Side-chain changes in a nanobody designed against a WGR domain-containing protein

The target was a WGR domain-containing protein from Methylococcaceae, possibly just one domain of it: MLTPVAYLEARDPARNIHRAYSIAYGQDLFGNWIVETTYGRIGAKGRTIVTIVGNEDEALKYVQKSLKRRQTAPKRIGVGYENRQS

The starting nanobody, numbered sequentially like the target, was: QVQLQESGGGSVQAGGSLKLSCAASGRIFSILIVGWFRQAPGQDREFVATIYQNGITKYADSVKGRFTISRDNAKNTGYLQMNSLKPEDTAVYYCAAYIEVRTPRPYIGYYWGQGTQVTVSS

Backbone model:
Amino acid sequence: MLTPVAYLEARDPARNIHRAYSIAYGQDLFGNWIVETTYGRIGAKGRTIVTIVGNEDEALKYVQKSLKRRQTAPKRIGVGYENRQS
Amino acid sequence: QVQLQESGGGSVQAGGSLKLSCAASGRIFSILIVGWFRQAPGQDREFVATIYQNGITKYADSVKGRFTISRDNAKNTGYLQMNSLKPEDTAVYYCAAYIEVRTPRPYIGYYWGQGTQVTVSS
Repeated sequence: MLTPVAYLEARDPARNIHRAYSIAYGQDLFGNWIVETTYGRIGAKGRTIVTIVGNEDEALKYVQKSLKRRQTAPKRIGVGYENRQS
Repeated sequence: QVQLQESGGGSVQAGGSLKLSCAASGRIFSILIVGWFRQAPGQDREFVATIYQNGITKYADSVKGRFTISRDNAKNTGYLQMNSLKPEDTAVYYCAAYIEVRTPRPYIGYYWGQGTQVTVSS
């Protein structure tokens, strides 16, 4: 079972920006260490990308790098990501 | 629901080849992570191979270089090509798949086939 880390949304309706982002990590059904990220429009299924990593430390480093990139969104796309919890 | 059905098992001499298939029904196959386990008599179930939605693969060390996992999303089928078979590859092979979706709502599904026997004689 993967450990969820974050669910984030970025919204700017005037520019048609309705982005959702989620990230989780852990060992999957097959015992592989992975980081799973999902991107897409808020309310939609989105696109899921899986990254295979060697261990928990590598997964956590990848997660931190990915979340840091979301923190630079205001400079890159003019709107920031905010935490949402379901 | 997803149902998985294995085929392609059988008996072969050492050094031979077999190709296993895992046909999925009930959901779009392209969203599943698919893989294989095997279990020999008196042993724990052993991971064999995984293929992810984006085509990334992972193999157990014991089969690297001899087995190839693949998928054909148009046919809703995954494959395990087994070459250079050895008697120690004798086992029941199980297709397994999962999906984990976090947006818009969390959903997790795990799916298992019933297994197909592979027997490799010396």

None of these binders was made or tested; every structure and binding effect was computed.

The first trial, I33L, was likely an improvement in predicted binding. In the binder's CDR1, Ile33 had rested against target Phe30, and Leu33 reached target Asp28 as well. The whole binder shifted: Leu32 met target Val50, Phe37 met target Leu29, and Tyr98 left target Asp28 to hydrogen-bond with Glu36, while Thr50 lost its hydrogen bond to target Asn32. The gain may have owed more to this repositioning than to leucine's own contacts. This variant became the parent sequence.

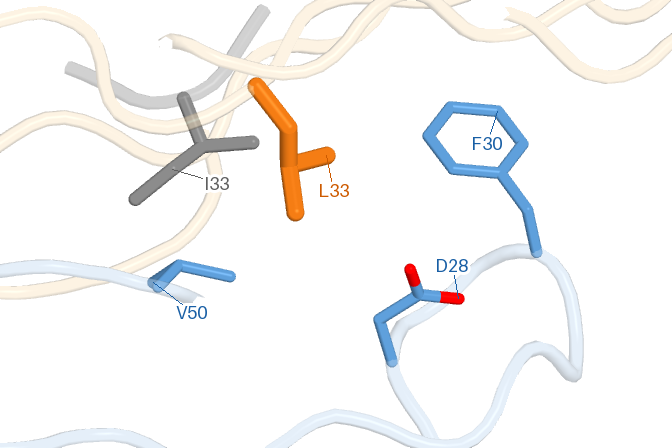
I33L with target Asp28, Phe30 and Val50, showing the old side chain in gray, the new in orange and target residues in blue. Dashes in these pictures mark polar contacts in a single prediction; the discussion ignores those that don't recur across predictions.

The S30R/L33I/I56G/K58F variant was predicted to outperform the parent sequence. The restored Ile33 touched both target Asp28 and Phe30, so those contacts did not require leucine. In CDR2, Gly56 gave up contact with target Ile52, while Phe58 lay against Ile52 without the lysine's contact with target Asn32. Binder Arg30 brushed target Gly46, Arg47 and Thr48, and binder Tyr52 gained packing against Asn32. An aromatic ring may have suited the nonpolar Ile52 better than lysine did, but no change was isolated. All four were carried forward.

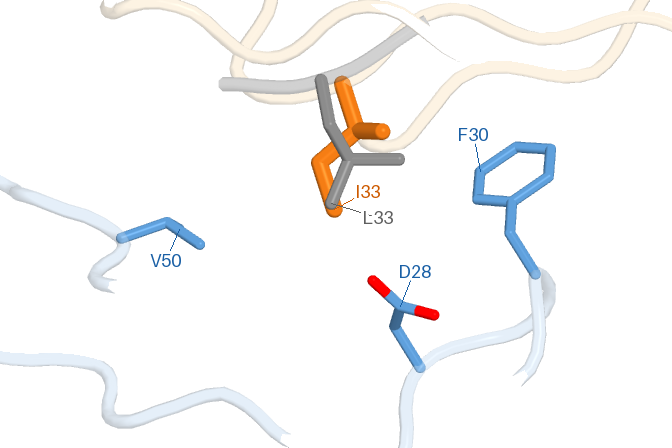
L33I beside target Asp28, Phe30 and Val50.

For L32F/Y98F/R102P/Y110F, the prediction was a large loss in affinity, with no reliable placement on the target. In the parent sequence, Tyr98 hydrogen-bonded to target Glu36 and Tyr110 to the backbone of target Leu29. Phenylalanine lacks the hydroxyl for such bonds, which offered one explanation. Enlarging binder Leu32 against target Val50, or stiffening CDR3 with proline, could also have contributed.

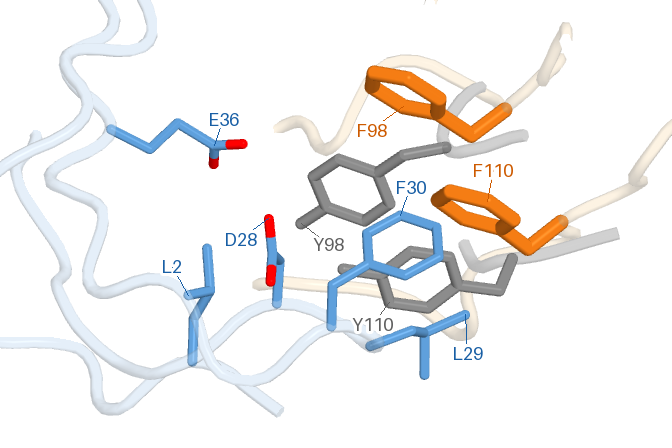
Y110F and Y98F with target Leu2, Asp28, Leu29, Phe30 and Glu36.

With Q53G/T103S/I108F, the binder's modelled hold loosened greatly, and no dependable complex emerged. Binder Ile108 had leaned on target Thr48, Gln53 had only grazed it, and Thr103 had no lasting contact. The bulkier phenylalanine may have fitted poorly, or glycine may have made CDR2 too flexible, but these modest contacts did not clearly explain so large a loss.

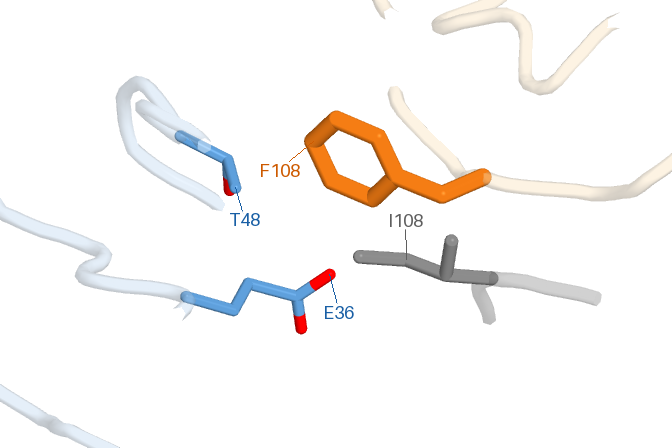
I108F near target Glu36 and Thr48.

V34L/Y52K/Y98R/Y110S was likely a major setback for predicted binding, and the binder's position became uncertain. Binder Tyr52 had hydrogen-bonded to target Asp28 and Asn32 while lying against Val50 and Ile52, a mixed surface well suited to a ring with a polar tip. It was removed along with the tyrosines facing target Glu36 and Leu29, and binder Val34 was enlarged near target Phe30. Losing the aromatic residues was a plausible cause, though their effects could not be separated.

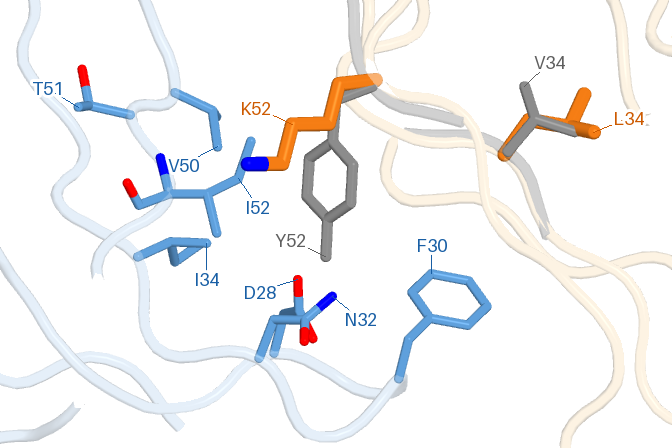
Y52K and V34L laid onto the parent's pose, with target Asp28, Phe30, Asn32, Ile34, Val50, Thr51 and Ile52.

The I108P variant's computed binding paralleled that of the parent sequence. Binder Ile108's packing against target Thr48 gave way to a faint touch of proline on target Glu36, and binder Tyr110 lost contact with target Asp28. Those contacts therefore seemed dispensable. The change was not kept.

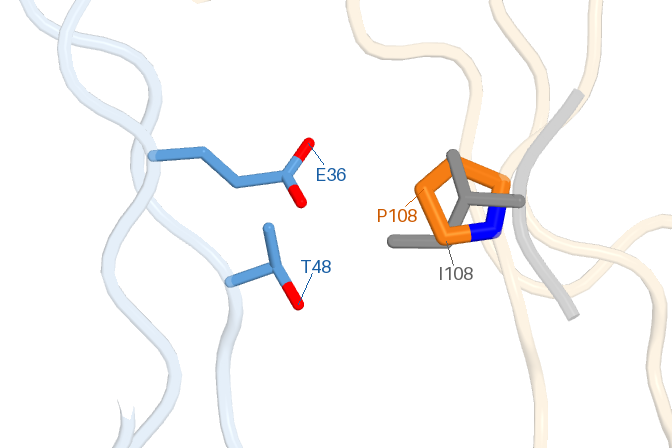
I108P beside target Glu36 and Thr48.

The prediction for G35I was a steep drop in affinity, without a credible bound arrangement. Binder Gly35 had sat just within reach of target Phe30, whose ring was surrounded by binder Ile33, Phe37, Phe47, Thr50 and Ala96. Having no side chain, glycine probably left room for that ring, and isoleucine would have filled the space.

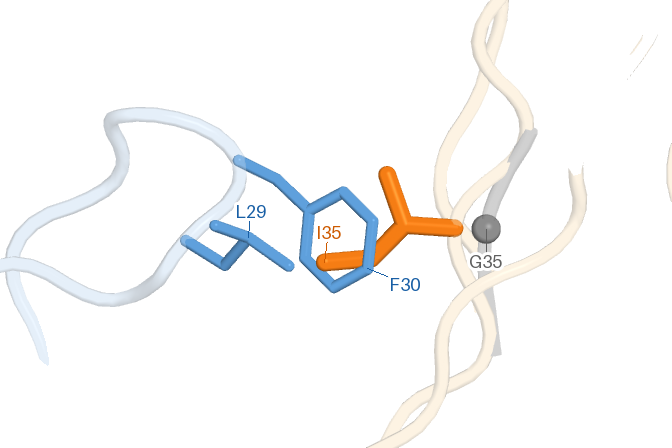
G35I laid onto the parent's pose, with target Leu29 and Phe30.

With R30T/L32F/E100L, the expected grip on the target weakened sharply, and the binder could not be placed reliably. Leucine could not reproduce the hydrogen bond from binder Glu100 to target Thr48, and binder Phe32 may have crowded target Val50. Binder Arg30 had made only glancing contacts. L32F had now appeared in two poor variants, but never alone, so its role stayed unproven.

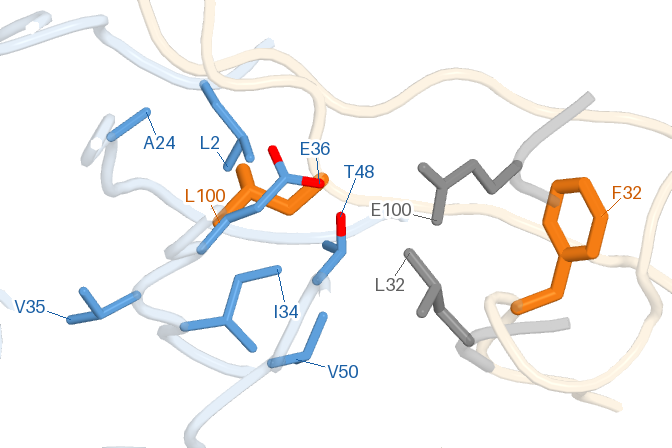
E100L and L32F laid onto the parent's pose, with target Leu2, Ala24, Ile34, Val35, Glu36, Thr48 and Val50.

V34W/Y52L/Q53S/F58S was predicted to be a severe setback and gave no well-defined complex. Leucine could not supply binder Tyr52's hydrogen bonds to target Asp28 and Asn32, and serine offered much less surface than binder Phe58 for covering target Ile52. Tryptophan at binder position 34 might also have disturbed the fold near target Phe30. Any of these could have mattered.

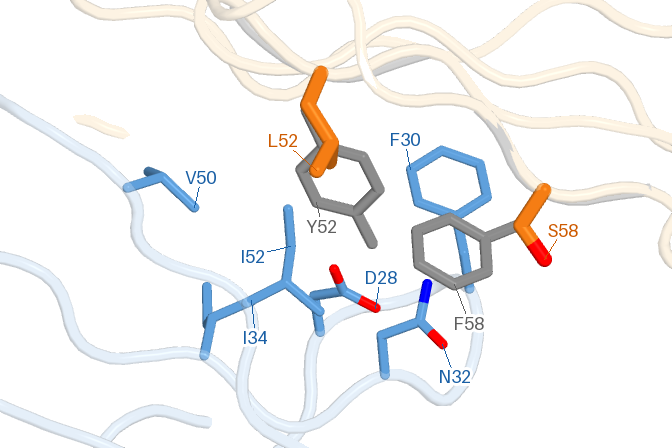
Y52L and F58S laid onto the parent's pose, with target Asp28, Phe30, Asn32, Ile34, Val50 and Ile52.

The L32M/Y52K/A96M/E100Q variant underperformed the parent sequence by a wide margin in modelled binding, with its docking unresolved. Binder Tyr52 was again lost, and methionine replaced the small Ala96 beside target Phe30, where it may have obstructed the ring. The changes facing target Val50 and Thr48 were chemically milder, but could not be ruled out.

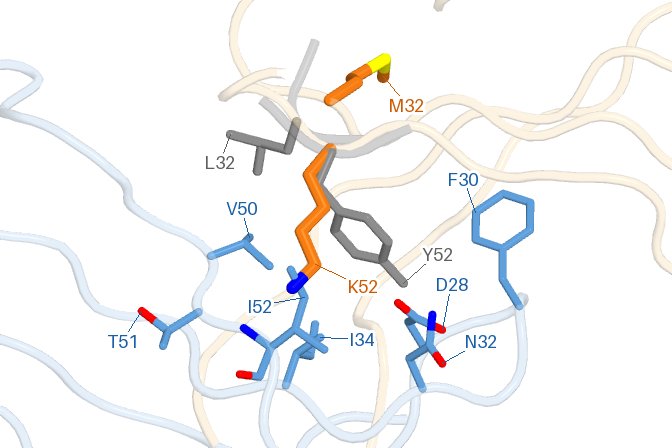
Y52K and L32M laid onto the parent's pose, with target Asp28, Phe30, Asn32, Ile34, Val50, Thr51 and Ile52.

For Y98D, the calculation pointed to a large loss in affinity and yielded no trustworthy binding geometry. Binder Tyr98 had both pressed against target Glu36 and hydrogen-bonded to it. Aspartate is much shorter and negatively charged, so it probably forfeited these interactions and was repelled by the acidic Glu36 and nearby target Asp28. Here a single change was enough to cause the loss.

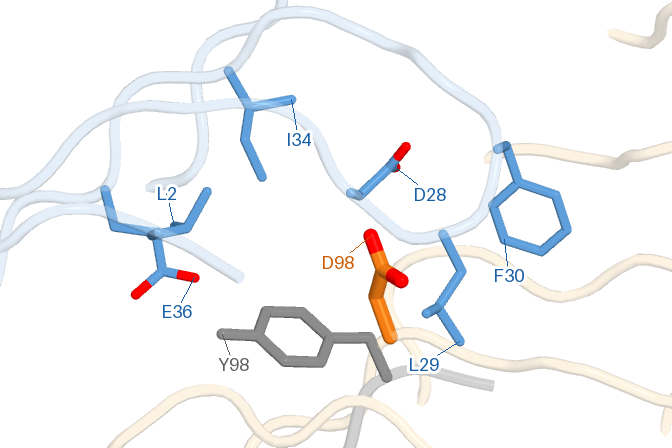
Y98D with target Leu2, Asp28, Leu29, Phe30, Ile34 and Glu36.

With Y110W, the predicted hold loosened markedly. Tryptophan kept the tyrosine's packing against target Asp28 and Leu29 and even reached Phe30. However, the hydrogen bond to the Leu29 backbone disappeared, and binder Tyr52 lost its packing against target Asn32. A larger contact surface apparently could not make up for a well-placed hydroxyl, and the parent sequence stayed as it was.

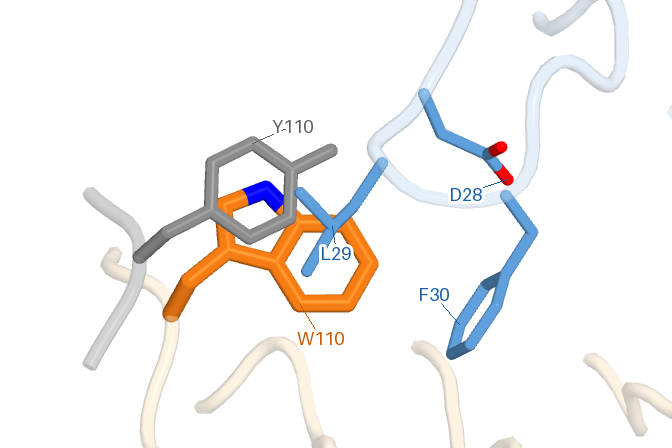
Y110W beside target Asp28, Leu29 and Phe30.

F29Y/R30N/R102D was likely an improvement in computed affinity. Binder Arg102 had placed a positive charge near target Lys45, whereas Asp102 formed a salt bridge with it. Binder Tyr29 preserved the ring's contact with Lys45 and added a hydrogen bond to the backbone of target Gly46. Binder Asn30 only skimmed target Thr48, and Tyr110 lost its packing on target Asp28. Turning repulsion into attraction and adding a hydrogen bond were both plausible benefits, though neither was tested alone. This variant became the parent sequence.

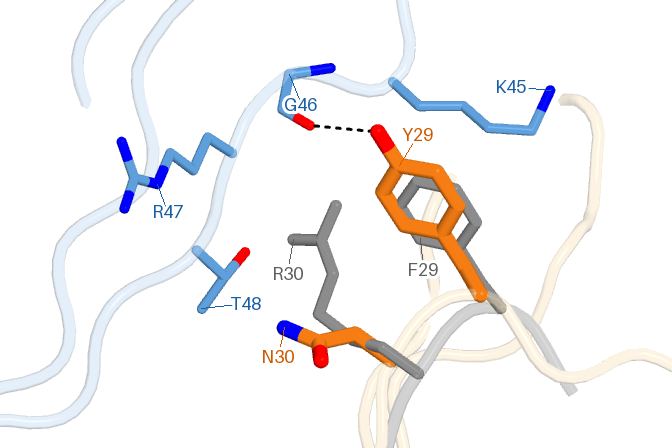
F29Y and R30N with target Lys45, Gly46, Arg47 and Thr48.

The G35I variant of this new parent sequence was predicted to bind far more weakly, and again had no convincing placement. Binder Gly35 had still bordered target Phe30. The added interactions around target Lys45 evidently could not offset the presumed crowding of that ring.

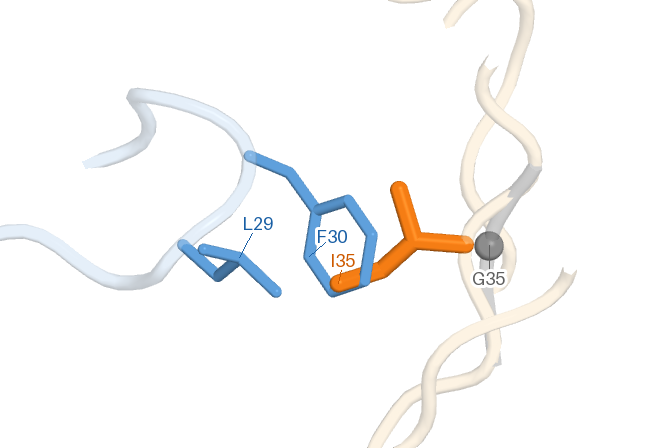
G35I overlaid on the pose of its parent, with target Leu29 and Phe30.

For Y29N, the prediction was probably no real difference in affinity. Binder Asn29 only brushed target Lys45 and Gly46, giving up the tyrosine's packing and backbone hydrogen bond. This tolerance suggested that the earlier three-change gain owed more to Asp102 than to Tyr29, although R30N remained unseparated. Tyr29 was retained.

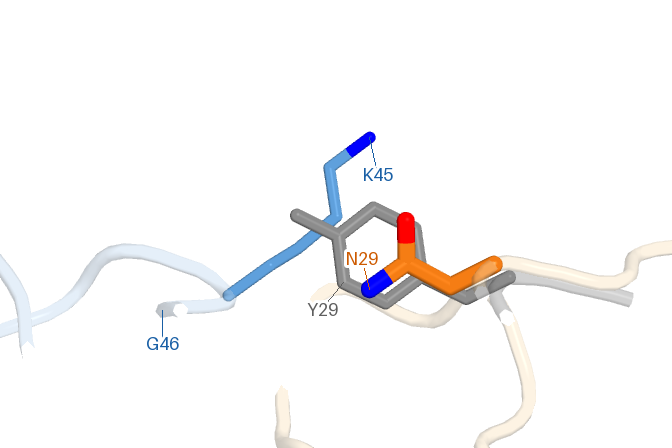
Y29N near target Lys45 and Gly46.

With Q53M, the modelled hold was essentially unchanged. Binder Gln53 had lightly touched target Thr48 and Ile49. Methionine settled against Ile49, but binder Phe58 lost a contact with target Asn32. The two effects may have cancelled, or both may have been minor, and the change was not adopted.

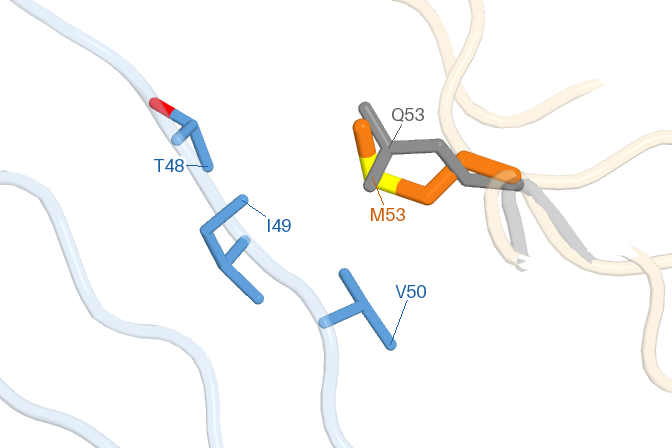
Q53M beside target Thr48, Ile49 and Val50.

G35S was likely a large setback for predicted binding. Ser35 made no lasting contact with the target, while binder Ile33 lost target Asp28 and Phe30, and binder Phe37 also lost Phe30. New hydrogen bonds from binder Gln53 to the backbone of target Thr48 and Val50 did not compensate. Together with G35I, this suggested that even a small side chain here unseated Phe30.

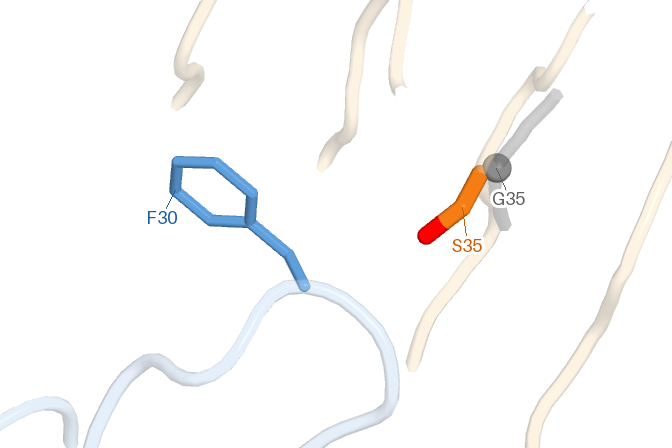
G35S with target Phe30.

The best design came from the F29Y/R30N/R102D trial and was predicted to bind far better than the starting nanobody. With position 33 back to isoleucine, its net changes were F29Y/R30N/I56G/K58F/R102D: QVQLQESGGGSVQAGGSLKLSCAASGRIYNILIVGWFRQAPGQDREFVATIYQNGGTFYADSVKGRFTISRDNAKNTGYLQMNSLKPEDTAVYYCAAYIEVDTPRPYIGYYWGQGTQVTVSS

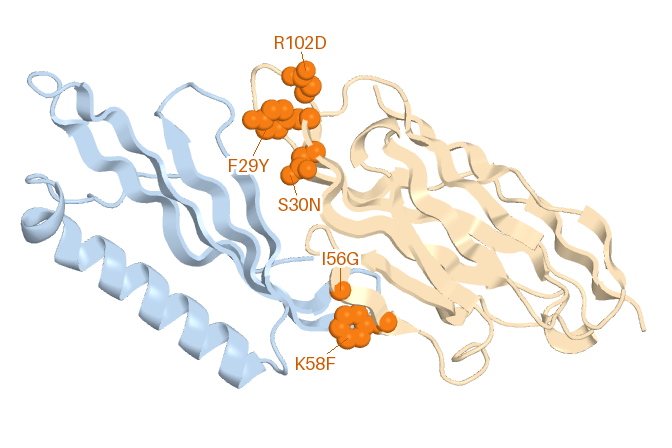
The whole final complex, with the target in pale blue, the binder in pale orange and side chains that differ from the start as orange spheres.

Overall, the predictions favored a binder that enclosed target Phe30 in a largely nonpolar pocket, lined by Ile33, Phe37, Phe47, Thr50 and Ala96 and left open by Gly35. Binder Phe37 and Trp112 covered the neighboring target Leu29. Around this pocket the favored residue was tyrosine, which can both pack and hydrogen-bond: binder Tyr52 at target Asp28 and Asn32, Tyr98 at target Glu36, and Tyr110 at the backbone of target Leu29. Single changes supported the importance of Tyr98 and Tyr110, whereas Tyr52 was only replaced alongside other residues.

Farther out, the favored design set an acidic Asp102 against target Lys45, nonpolar Leu32 and Phe58 against target Val50 and Ile52, and Glu100 within hydrogen-bonding reach of target Thr48, though none of these was tested alone. Binder positions 29, 53 and 108 each tolerated a quite different side chain. The predictions argued against adding a side chain at binder position 35, placing an acid at 98 or trading Tyr110 for a larger ring, and, less directly, against removing Tyr52 or leaving a positive charge beside target Lys45.